Designing a nanobody against RecX

The target is regulatory protein RecX from Burkholderiales: MKPPLSLKGRALQWLAQREHSRLELRRKLLQRLRDDHRHDGRPPEGEGEADDGLSTNSAVASNHPNSNADTEIEVDALLDWLQSHRYLSDERFVESRVHARAARYGNLRIRRELSQHGVALTSALDGDLRGSEQARAVEVQLRKFGGPPASLVERARQARFLASRGFSSDVVQKALRAPRRIDAAVTTAGEDASAARLHSVPDDDPD

The starting nanobody, numbered sequentially rather than by an antibody scheme, is: EVQLVESGGGLVQAGGSLRLSCVASGITFSNYYVAWYRQPPGNERDWVATIFGGLIKYADSVKGRFTVSRDNAKNTLYLQMNSLEPEDTATYYCWDNASDIWGQGTLVTVSS

A model of the two together, with the target as the first chain:
């Protein structure tokens, strides 16, 4: 018979698998405690009240959300402990996530994902990502499609794909810059203009 | 100013080989997006191959027969064309993405 993992034990187990943001781990811990309360059907006061240094809390006994506030205080104290012992680091999470995403996604997607975790790029990483976004878009395009678009319809399809990966509109347009079609379009337009002149005669007799 | 000059074209029999060169001035190929295109007689230009950094891509029609390489010391891009077929007859052009400049082209004629 093995007792269930403590809240700290669960957190350490998750952190051993991968980096987490503080916000992500907080959400997972709170969700775990809600699931335990749902299965147990008991009030959320079964853990560590004698140990955590909480003073008497008669507001928790009322019908207010104070029992949820006590749970959040416990989770936040654990997160502080994990962070102070360097098991949890938003900085390492950001670096790990950027490394995992940059080969496939544009900066709009990366920034949105980090914002959902309550974190932001450092100035150094932001500069690196801004400097590399154009090259990364070209690589994603070439790897996905194998070459430049052969038609305007295909170009629009490739642009939608790159936009869906979070590349900015300016980056997408530059990544899909085709050679000037002036050789074909200028030659065709010049030939078309010459053909149109064959149908339009001078004021004099046709030659 | 940016100039691209292709050379190495000529008449070759089917099954033969040619190596095309594209020499650049005013740019450095080592970090640039460059491509080979070809224009068969009476047709529009078709894409042949692209180099971007360490990434190289080929049109399906030339995979396994054509190889792109570069010599950074000479600022030169090469197209090695093996197992040539009459359908490979075209004027071959080098194109630089950054400047949007074409070379003059070099004619390759493959006879049967």
């Amino acid at each position: 018979m093995k007792p269930p993992l403590s809240l700290k034990g669960r957190a350490l187990q998750w952190l051993a698998q991968r980096e987490h943001s503080r916000l992500e781990l907080r959400r997972k811990l709170l969700q775990r405690l809600r699931d335990d309360h749902r299965h147990d059907g008991r009030p959320p006061e079964g853990e560590g009240e004698a140990d955590d240094g909480l003073s008497t809390n008669s507001a928790v006994a009322s019908n207010h959300p104070n029992s949820n506030a006590d749970t959040e205080i416990e989770v936040d104290a654990l997160l502080d402990w994990l962070q102070s012992h360097r098991y949890l680091s938003d900085e390492r999470f950001v670096e790990s996530r950027v490394h995992a995403r940059a080969a496939r996604y544009g900066n709009l997607r990366i920034r949105r994902e980090l914002s959902q975790h309550g974190v932001a790029l450092t100035s150094a990483l932001d500069g690196d990502l801004r400097g590399s976004e154009q090259a990364r878009a070209v690589e994603v395009q070439l790897r996905k499609f194998g070459g430049p678009p052969a038609s305007l319809v295909e170009r629009a399809r490739q642009a939608r794909f790159l936009a869906s990966r979070g590349f900015s509109s300016d980056v997408v347009q530059k990544a899909l810059r085709a050679p000037r079609r002036i050789d074909a379009a200028v030659t065709t337009a010049g030939e078309d203009a010459s053909a149109a002149r064959l149908h339009s005669v001078p004021d004099d007799d046709p030659d | 100013e940016v100039q691209l000059v292709e050379s190495g074209g000529g008449l070759v029999q089917a099954g033969g080989s040619l190596r095309l060169s594209c020499v650049a001035s005013g740019i450095t190929f080592s970090n640039y997006y460059v491509a080979w295109y070809r224009q068969p007689p009476g047709n529009e230009r078709d894409w042949v191959a692209t180099i971007f950094g360490g990434l190289i891509k080929y049109a399906d029609s030339v995979k396994g027969r054509f190889t792109v390489s570069r010599d950074n010391a000479k600022n030169t891009l090469y197209l090695q064309m093996n197992s040539l077929e009459p359908e490979d007859t075209a004027t071959y052009y080098c194109w630089d993405n950054a400047s949007d400049i074409w070379g003059q082209g070099t004619l390759v004629t493959v006879s049967s």

All structures and outcomes here are computed predictions about the binding interface, not measurements.

1. Problem: The first candidate makes the substitutions K57M/Y58L/A98G in the template, the best design so far. Binder Lys57 in CDR2 rests against target Leu142 and Gly146, binder Tyr58 grazes Gly146, and the backbone of Ala98 in CDR3 hydrogen-bonds to target Arg177. Describe the predicted binding consequence. Solution: Decline, and a large one. No reliable pose emerges, and no single substitution can be blamed. The starting design remains the template.

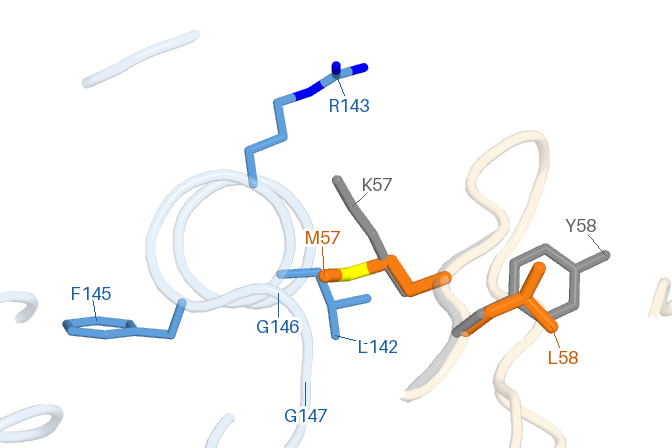
K57M/Y58L on the template's pose near target Leu142 and Gly146, with old side chains gray, new ones orange and target residues blue. Each close-up shows one of several predicted models, with close polar atoms joined by dashes; some don't hold up in repeat predictions, and the text doesn't count them.

2. Problem: Binder Leu55 in CDR2 lies against target Glu139, Leu142 and Arg143. Is predicted binding tighter or looser after L55I? Solution: Much looser, with no dependable pose, so Leu55 stays. Isoleucine is equally hydrophobic but branches closer to the backbone, which suggests that shape matters against this helix.

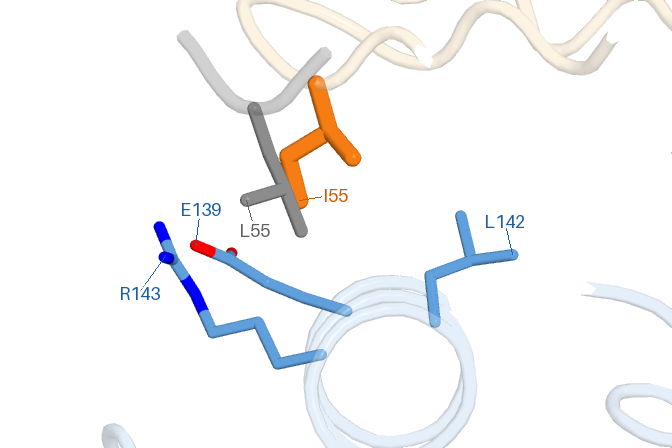
L55I beside target Glu139, Leu142 and Arg143.

3. Problem: Binder Asn31 in CDR1 makes no lasting target contact. Is the N31L candidate predicted to out-bind the template? Solution: Yes, and it becomes the new template. The pose shifts and binder Ala98 loses its hydrogen bond to target Arg177, while Leu31 finds no stable partner. The contacts do not explain the gain.

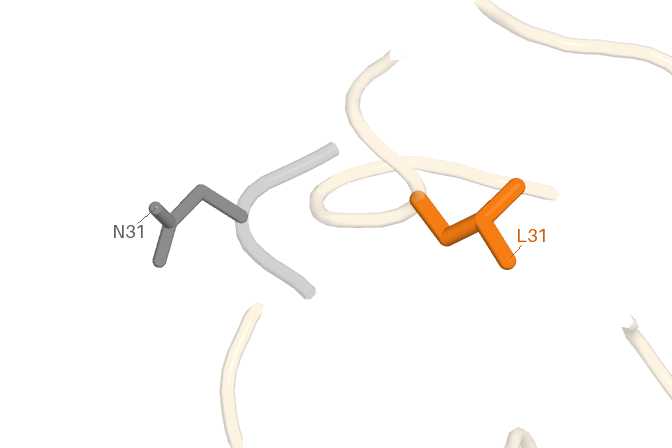
N31L, with the old binder laid onto the new pose and no target residue close enough to draw.

4. Problem: Binder Asp100 in CDR3 leans on target Arg180 and hydrogen-bonds to its backbone. How is predicted binding affected by D100Q? Solution: Negatively, by a wide margin, so Asp100 stays. The binder moves, and Gln100 only brushes target Arg177 and Arg180. The likely cost is giving up a hydrogen bond without gaining firm contact in return.

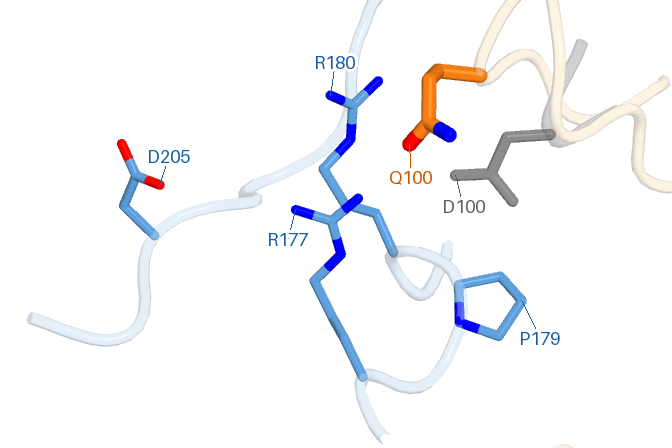
D100Q near target Arg177, Pro179 and Arg180.

5. Problem: In the template, binder Phe29 (CDR1), Gly53 (CDR2) and Asn97 (CDR3) all lack persistent target contacts. Predict the direction in which F29I/G53R/N97Q shifts affinity. Solution: Upward; predicted affinity rises, and this candidate becomes the template. Gln97 hydrogen-bonds to the backbones of target Lys174, Ala175 and Arg177, and also meets Arg177 through packing and its own backbone. Binder Arg53 skims target Ala135 and Glu139, while Ile29 has no steady contact. In the shifted pose, binder Tyr33 and Thr50 replace Phe52 against target Leu142, and binder Leu55 gains contact with Glu139. Glutamine's extra reach is a plausible cause, but its contribution is not isolated.

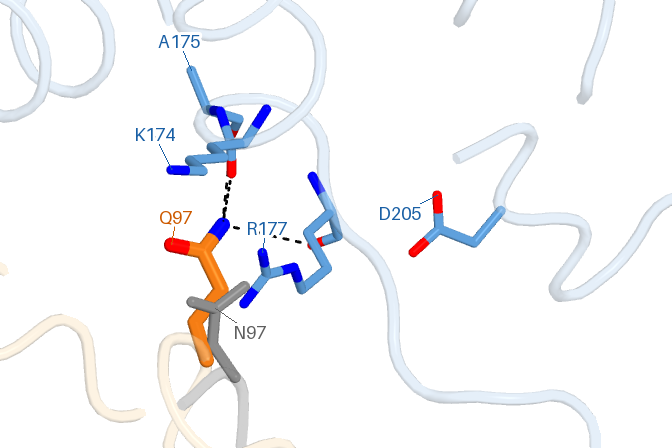
N97Q beside target Lys174, Ala175 and Arg177.

6. Problem: Binder Trp95 in CDR3 covers target Ala178 and Pro179. What is the predicted consequence of W95F for binding? Solution: Decline, so Trp95 is kept. Phe95 reaches only Pro179, and the pose changes. Binder Phe52 regains target Leu142, but the Tyr33–Leu142 and Leu55–Glu139 contacts and the Gln97 bond to target Lys174 disappear. The broader indole ring probably seats this loop better.

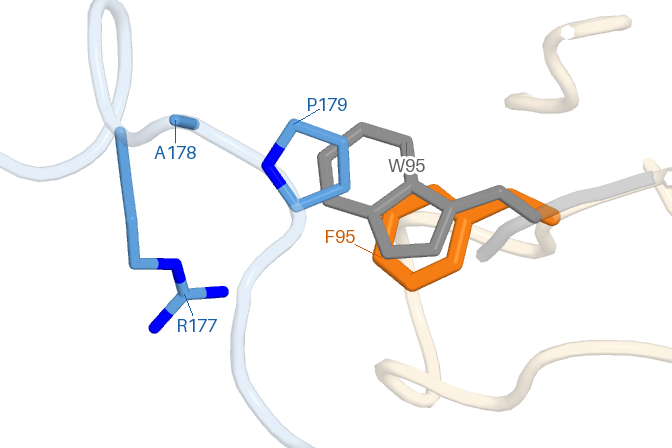
W95F beside target Arg177, Ala178 and Pro179.

7. Problem: In the binder's CDR2, Thr50 touches target Leu142, Arg53 skims Ala135 and Glu139, and Leu55 meets Glu139, Leu142 and Arg143. Tighter or looser predicted binding after T50S/R53Y/L55V? Solution: Far looser, without a credible pose, and the template stands. Valine branches early, as isoleucine does, so position 55 is a suspect, though the other substitutions may contribute.

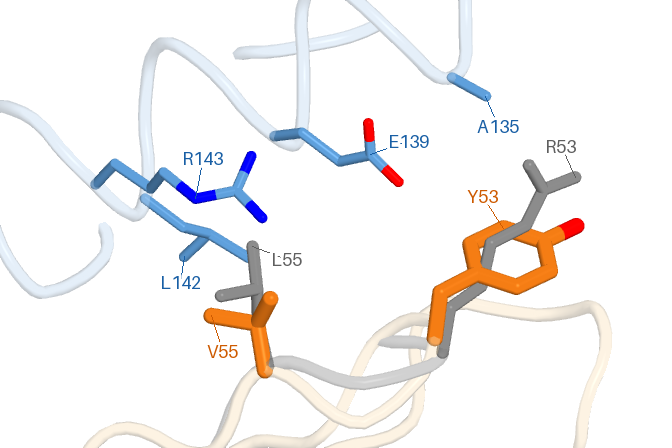
R53Y/L55V on the template's pose near target Ala135, Glu139, Leu142 and Arg143.

8. Problem: Binder Tyr33 in CDR1 contacts target Val138 and Leu142. Binder Ala98 again has its backbone bond to target Arg177, and Asp100 now forms a salt bridge with Arg180. Can Y33A/A98G/D100Q out-bind the template in the prediction? Solution: No, it falls far short and is dropped. Ala33 hardly reaches Val138, Gly98 only grazes Arg177, and Gln100 settles against Arg177. As the pose moves, binder Leu31 picks up target Ser200, but Trp95 leaves Ala178 and Gln97 loses part of its hold on Arg177. Thinner contact at both CDR1 and CDR3 probably accounts for the loss.

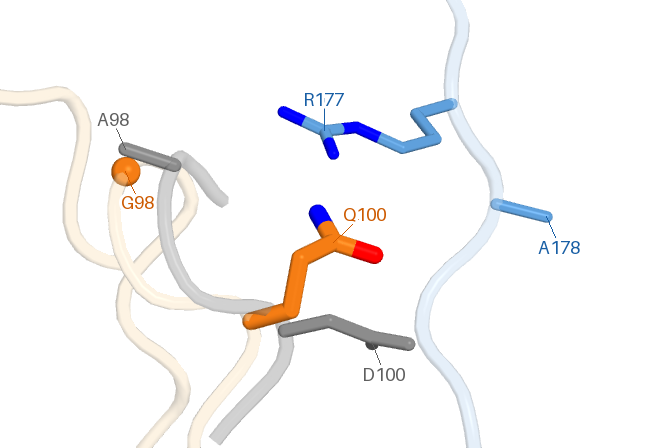
D100Q/A98G near target Arg177 and Ala178, with the old binder laid onto the new pose.

9. Problem: Binder Tyr33 and Leu55 share target Leu142, while binder Ala98 bonds to target Arg177. How does Y33V/L55F/A98Q affect predicted binding? Solution: Very negatively, leaving the template unchanged. The model cannot place this candidate with confidence. Shrinking one partner of Leu142 and enlarging another may spoil the fit, but the effects cannot be separated.

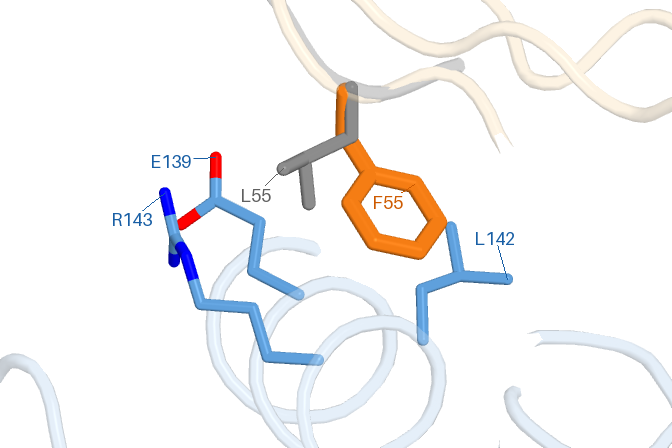
L55F on the template's pose beside target Glu139, Leu142 and Arg143.

10. Problem: Binder Ser30 in CDR1 has no consistent target contact. Predict which way S30G shifts affinity. Solution: Neither direction; predicted affinity is about the same, and Ser30 is retained. Gly30 also stays clear of the target, so the lost side chain probably does little at the interface.

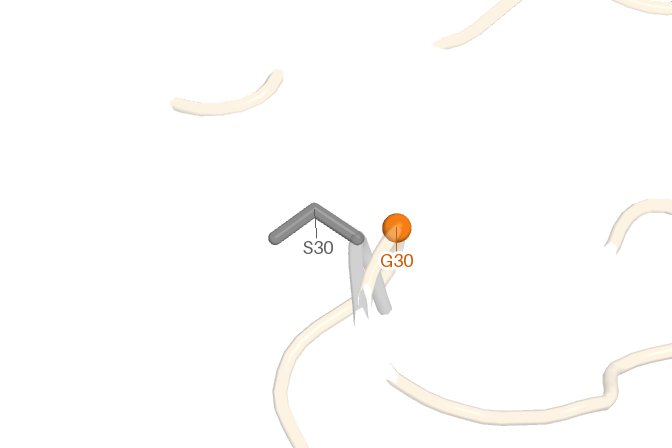
S30G, with no target residue close enough to draw.

11. Problem: Binder Thr50, Ala98 and Asp100 engage target Leu142, Arg177 and Arg180, respectively. Give a verdict on the predicted effect of T50Q/A98K/D100N on binding. Solution: Decline, a severe one, with no trustworthy pose and no change of template. Adding a positive charge and removing a negative one near two target arginines may be unfavorable, as may a longer polar side chain beside Leu142.

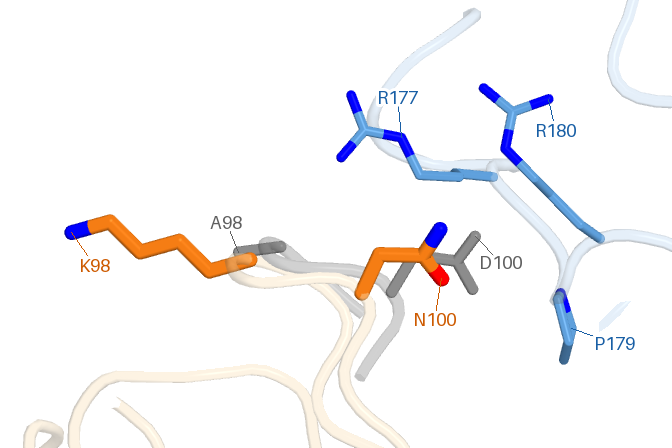
D100N/A98K on the template's pose near target Arg177, Pro179 and Arg180.

12. Problem: Binder Leu31 has no steady partner, Phe52 in CDR2 lies across target Ala135, Val138 and Glu139, and Ala98 bonds to target Arg177. Is binding modelled as tighter or looser after L31N/F52V/A98S? Solution: Neither, really, so the template stays. Val52 keeps all three contacts, Ser98 just brushes Arg177, and Asn31 remains unengaged. Binder Arg53 now packs against target Ala135, Arg136 and Glu139. That may offset the contacts that binder Tyr33, Lys57 and Trp95 lose with target Leu142, Gly146 and Ala178, respectively.

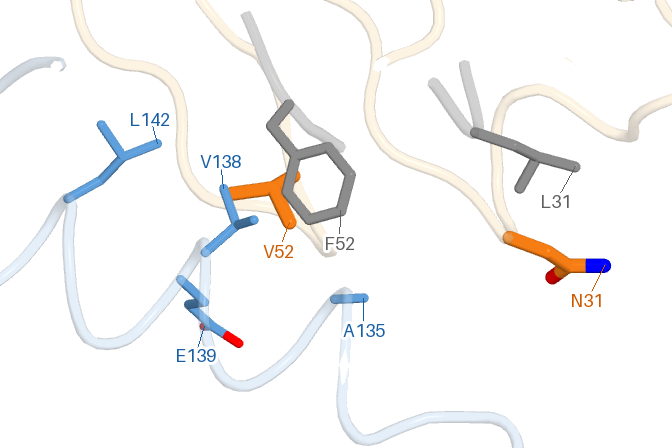
F52V/L31N, with target Ala135, Val138, Glu139 and Leu142 drawn.

13. Problem: Binder Thr28 in CDR1 makes no sustained contact with RecX. Is T28N expected to out-bind the template? Solution: No, it ties and is not carried forward. The pose shifts, but Asn28 gains no lasting contact, consistent with a position outside the interface.

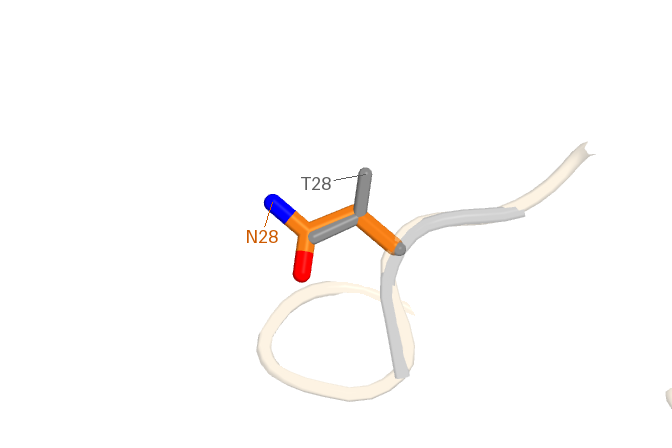
T28N, with the old binder laid onto the new pose and no target residue close enough to draw.

14. Problem: Binder Phe52 and Leu55 both contact target Glu139 and its helical neighbors, and binder Ala98 bonds to target Arg177. How is predicted binding affected by F52Y/L55E/A98S? Solution: Negatively and heavily; no convincing pose is found, and the template holds. Glu55 would put an acid beside target Glu139 and hydrophobic Leu142, a plausible mismatch, though it is not tested alone.

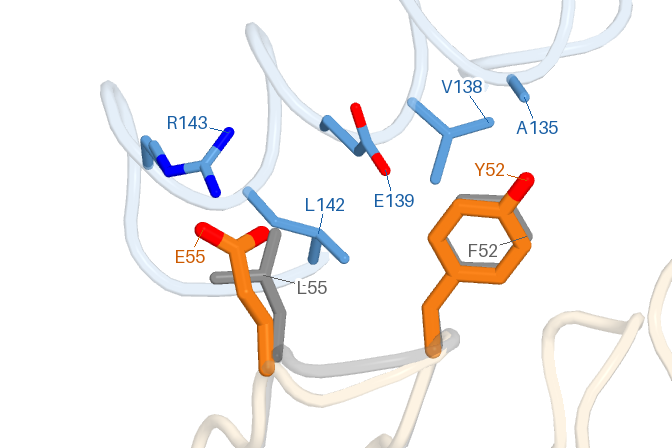
F52Y/L55E on the template's pose near target Ala135, Val138, Glu139, Leu142 and Arg143.

15. Problem: Binder Tyr33 spans target Val138 and Leu142. Predict the direction in which Y33V alone moves affinity. Solution: Downward; predicted affinity drops sharply, so Tyr33 stays. Val33 keeps only Val138. The binder repositions, with Trp95 gaining target Arg177 and Asp100 losing its salt bridge to Arg180. The aromatic ring probably fills this space in a way that steadies the whole pose.

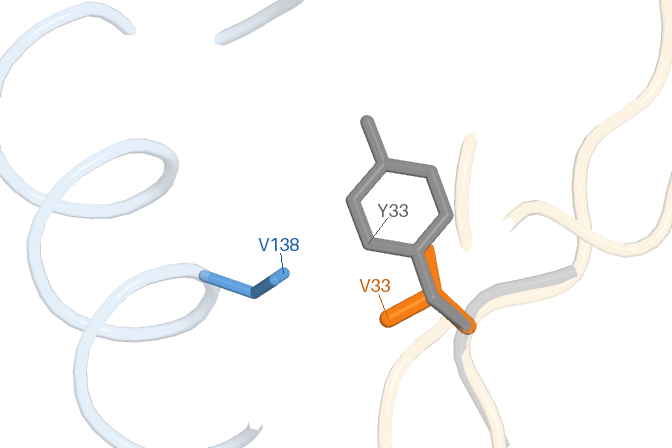
Y33V beside target Val138, with the old binder laid onto the new pose.

16. Problem: Binder Phe52 sits against target Ala135, Val138 and Glu139. Sum up the predicted binding consequence of F52Y. Solution: Decline, a steep one, and Phe52 is kept. Tyr52 touches the same residues, but the pose moves, costing binder Leu55 its contact with target Glu139, Gln97 its bond to Ala175, and Asp100 its salt bridge. Since valine is tolerated in candidate 12, the site may resist added length or polarity more than it needs a ring.

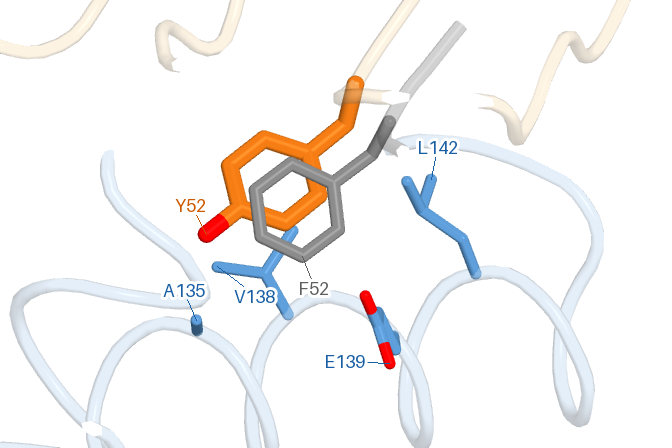
F52Y near target Ala135, Val138, Glu139 and Leu142.

17. Problem: Binder Asp100 pairs its charge with target Arg180. Tighter or looser predicted binding after D100L? Solution: Neither, really, and the template is retained. Leu100 rests on target Arg177 in a shifted pose. Binder Tyr33 gains target Ala178, while framework Tyr37 bonds to the Pro179 backbone and Glu44 meets Arg181. Binder Gln97 loses its bonds to the Ala175 and Arg177 backbones, and Trp102 leaves Pro179. The new contacts apparently compensate, so the salt bridge is replaceable.

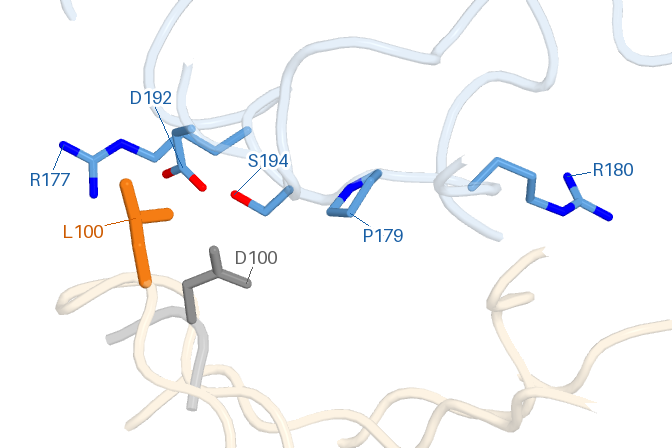
D100L near target Arg177, Pro179 and Arg180.

18. Problem: Binder Tyr33 contacts target Val138 and Leu142, Arg53 skims Ala135 and Glu139, and Ala98 bonds to Arg177. Can Y33R/R53K/A98G out-bind the template in the model? Solution: No, it falls far short and is set aside. Yet Arg33 keeps both contacts and adds hydrogen bonds to target Gln141 and the Ala175 backbone. Lys53 and Gly98 behave like their predecessors, and binder Phe52 gains target Leu142. The contacts do not explain the loss, although placing a charge against hydrophobic residues could be costly.

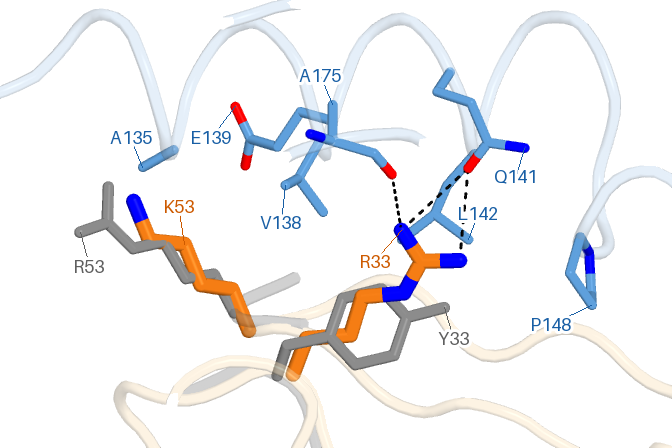
Y33R/R53K near target Val138, Glu139, Gln141, Leu142 and Ala175.

The best design overall is candidate 5, which carries F29I/N31L/G53R/N97Q and is predicted to bind better than the start, with a moderately confident interface. Its sequence is: EVQLVESGGGLVQAGGSLRLSCVASGITISLYYVAWYRQPPGNERDWVATIFRGLIKYADSVKGRFTVSRDNAKNTLYLQMNSLEPEDTATYYCWDQASDIWGQGTLVTVSS

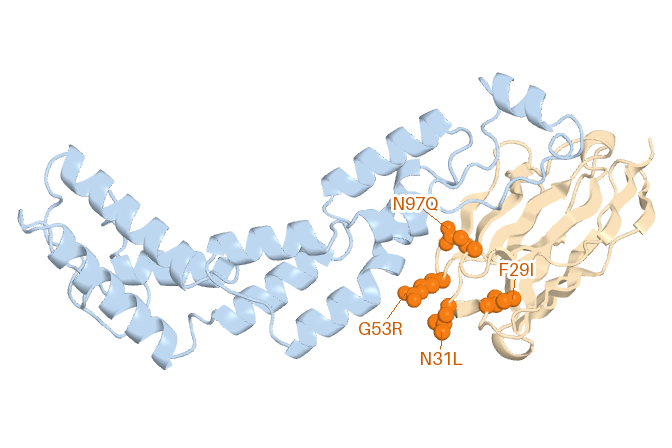
The final complex, with the target pale blue, the binder pale orange and side chains that differ from the start as orange spheres.

Against the target helix from Ala135 to Arg143, the predictions favor closely fitted, mostly hydrophobic binder side chains: tyrosine at 33, leucine at 55, and phenylalanine, or possibly valine, at 52. Binder Thr50 and Lys57 complete the packing around target Leu142, and framework Trp47 covers Gly147 and Pro148, though none of these three is tested alone.

Along target Lys174 to Arg180, the predictions favor tryptophan at binder position 95, joined by Tyr37 and Trp102 around Pro179. The best design also has glutamine at 97 to reach the target backbone and alanine at 98. Position 100 accepts either aspartate for a salt bridge or leucine for packing. Positions 28 and 30 tolerate the substitutions tried, and the gain from Leu31 remains unexplained.

The single substitutions to avoid, on these predictions, are Y33V, F52Y, L55I, W95F and D100Q. Every candidate that replaces Tyr33 or Leu55 fares far worse, and even a chemically conservative change can unsettle the modelled interface.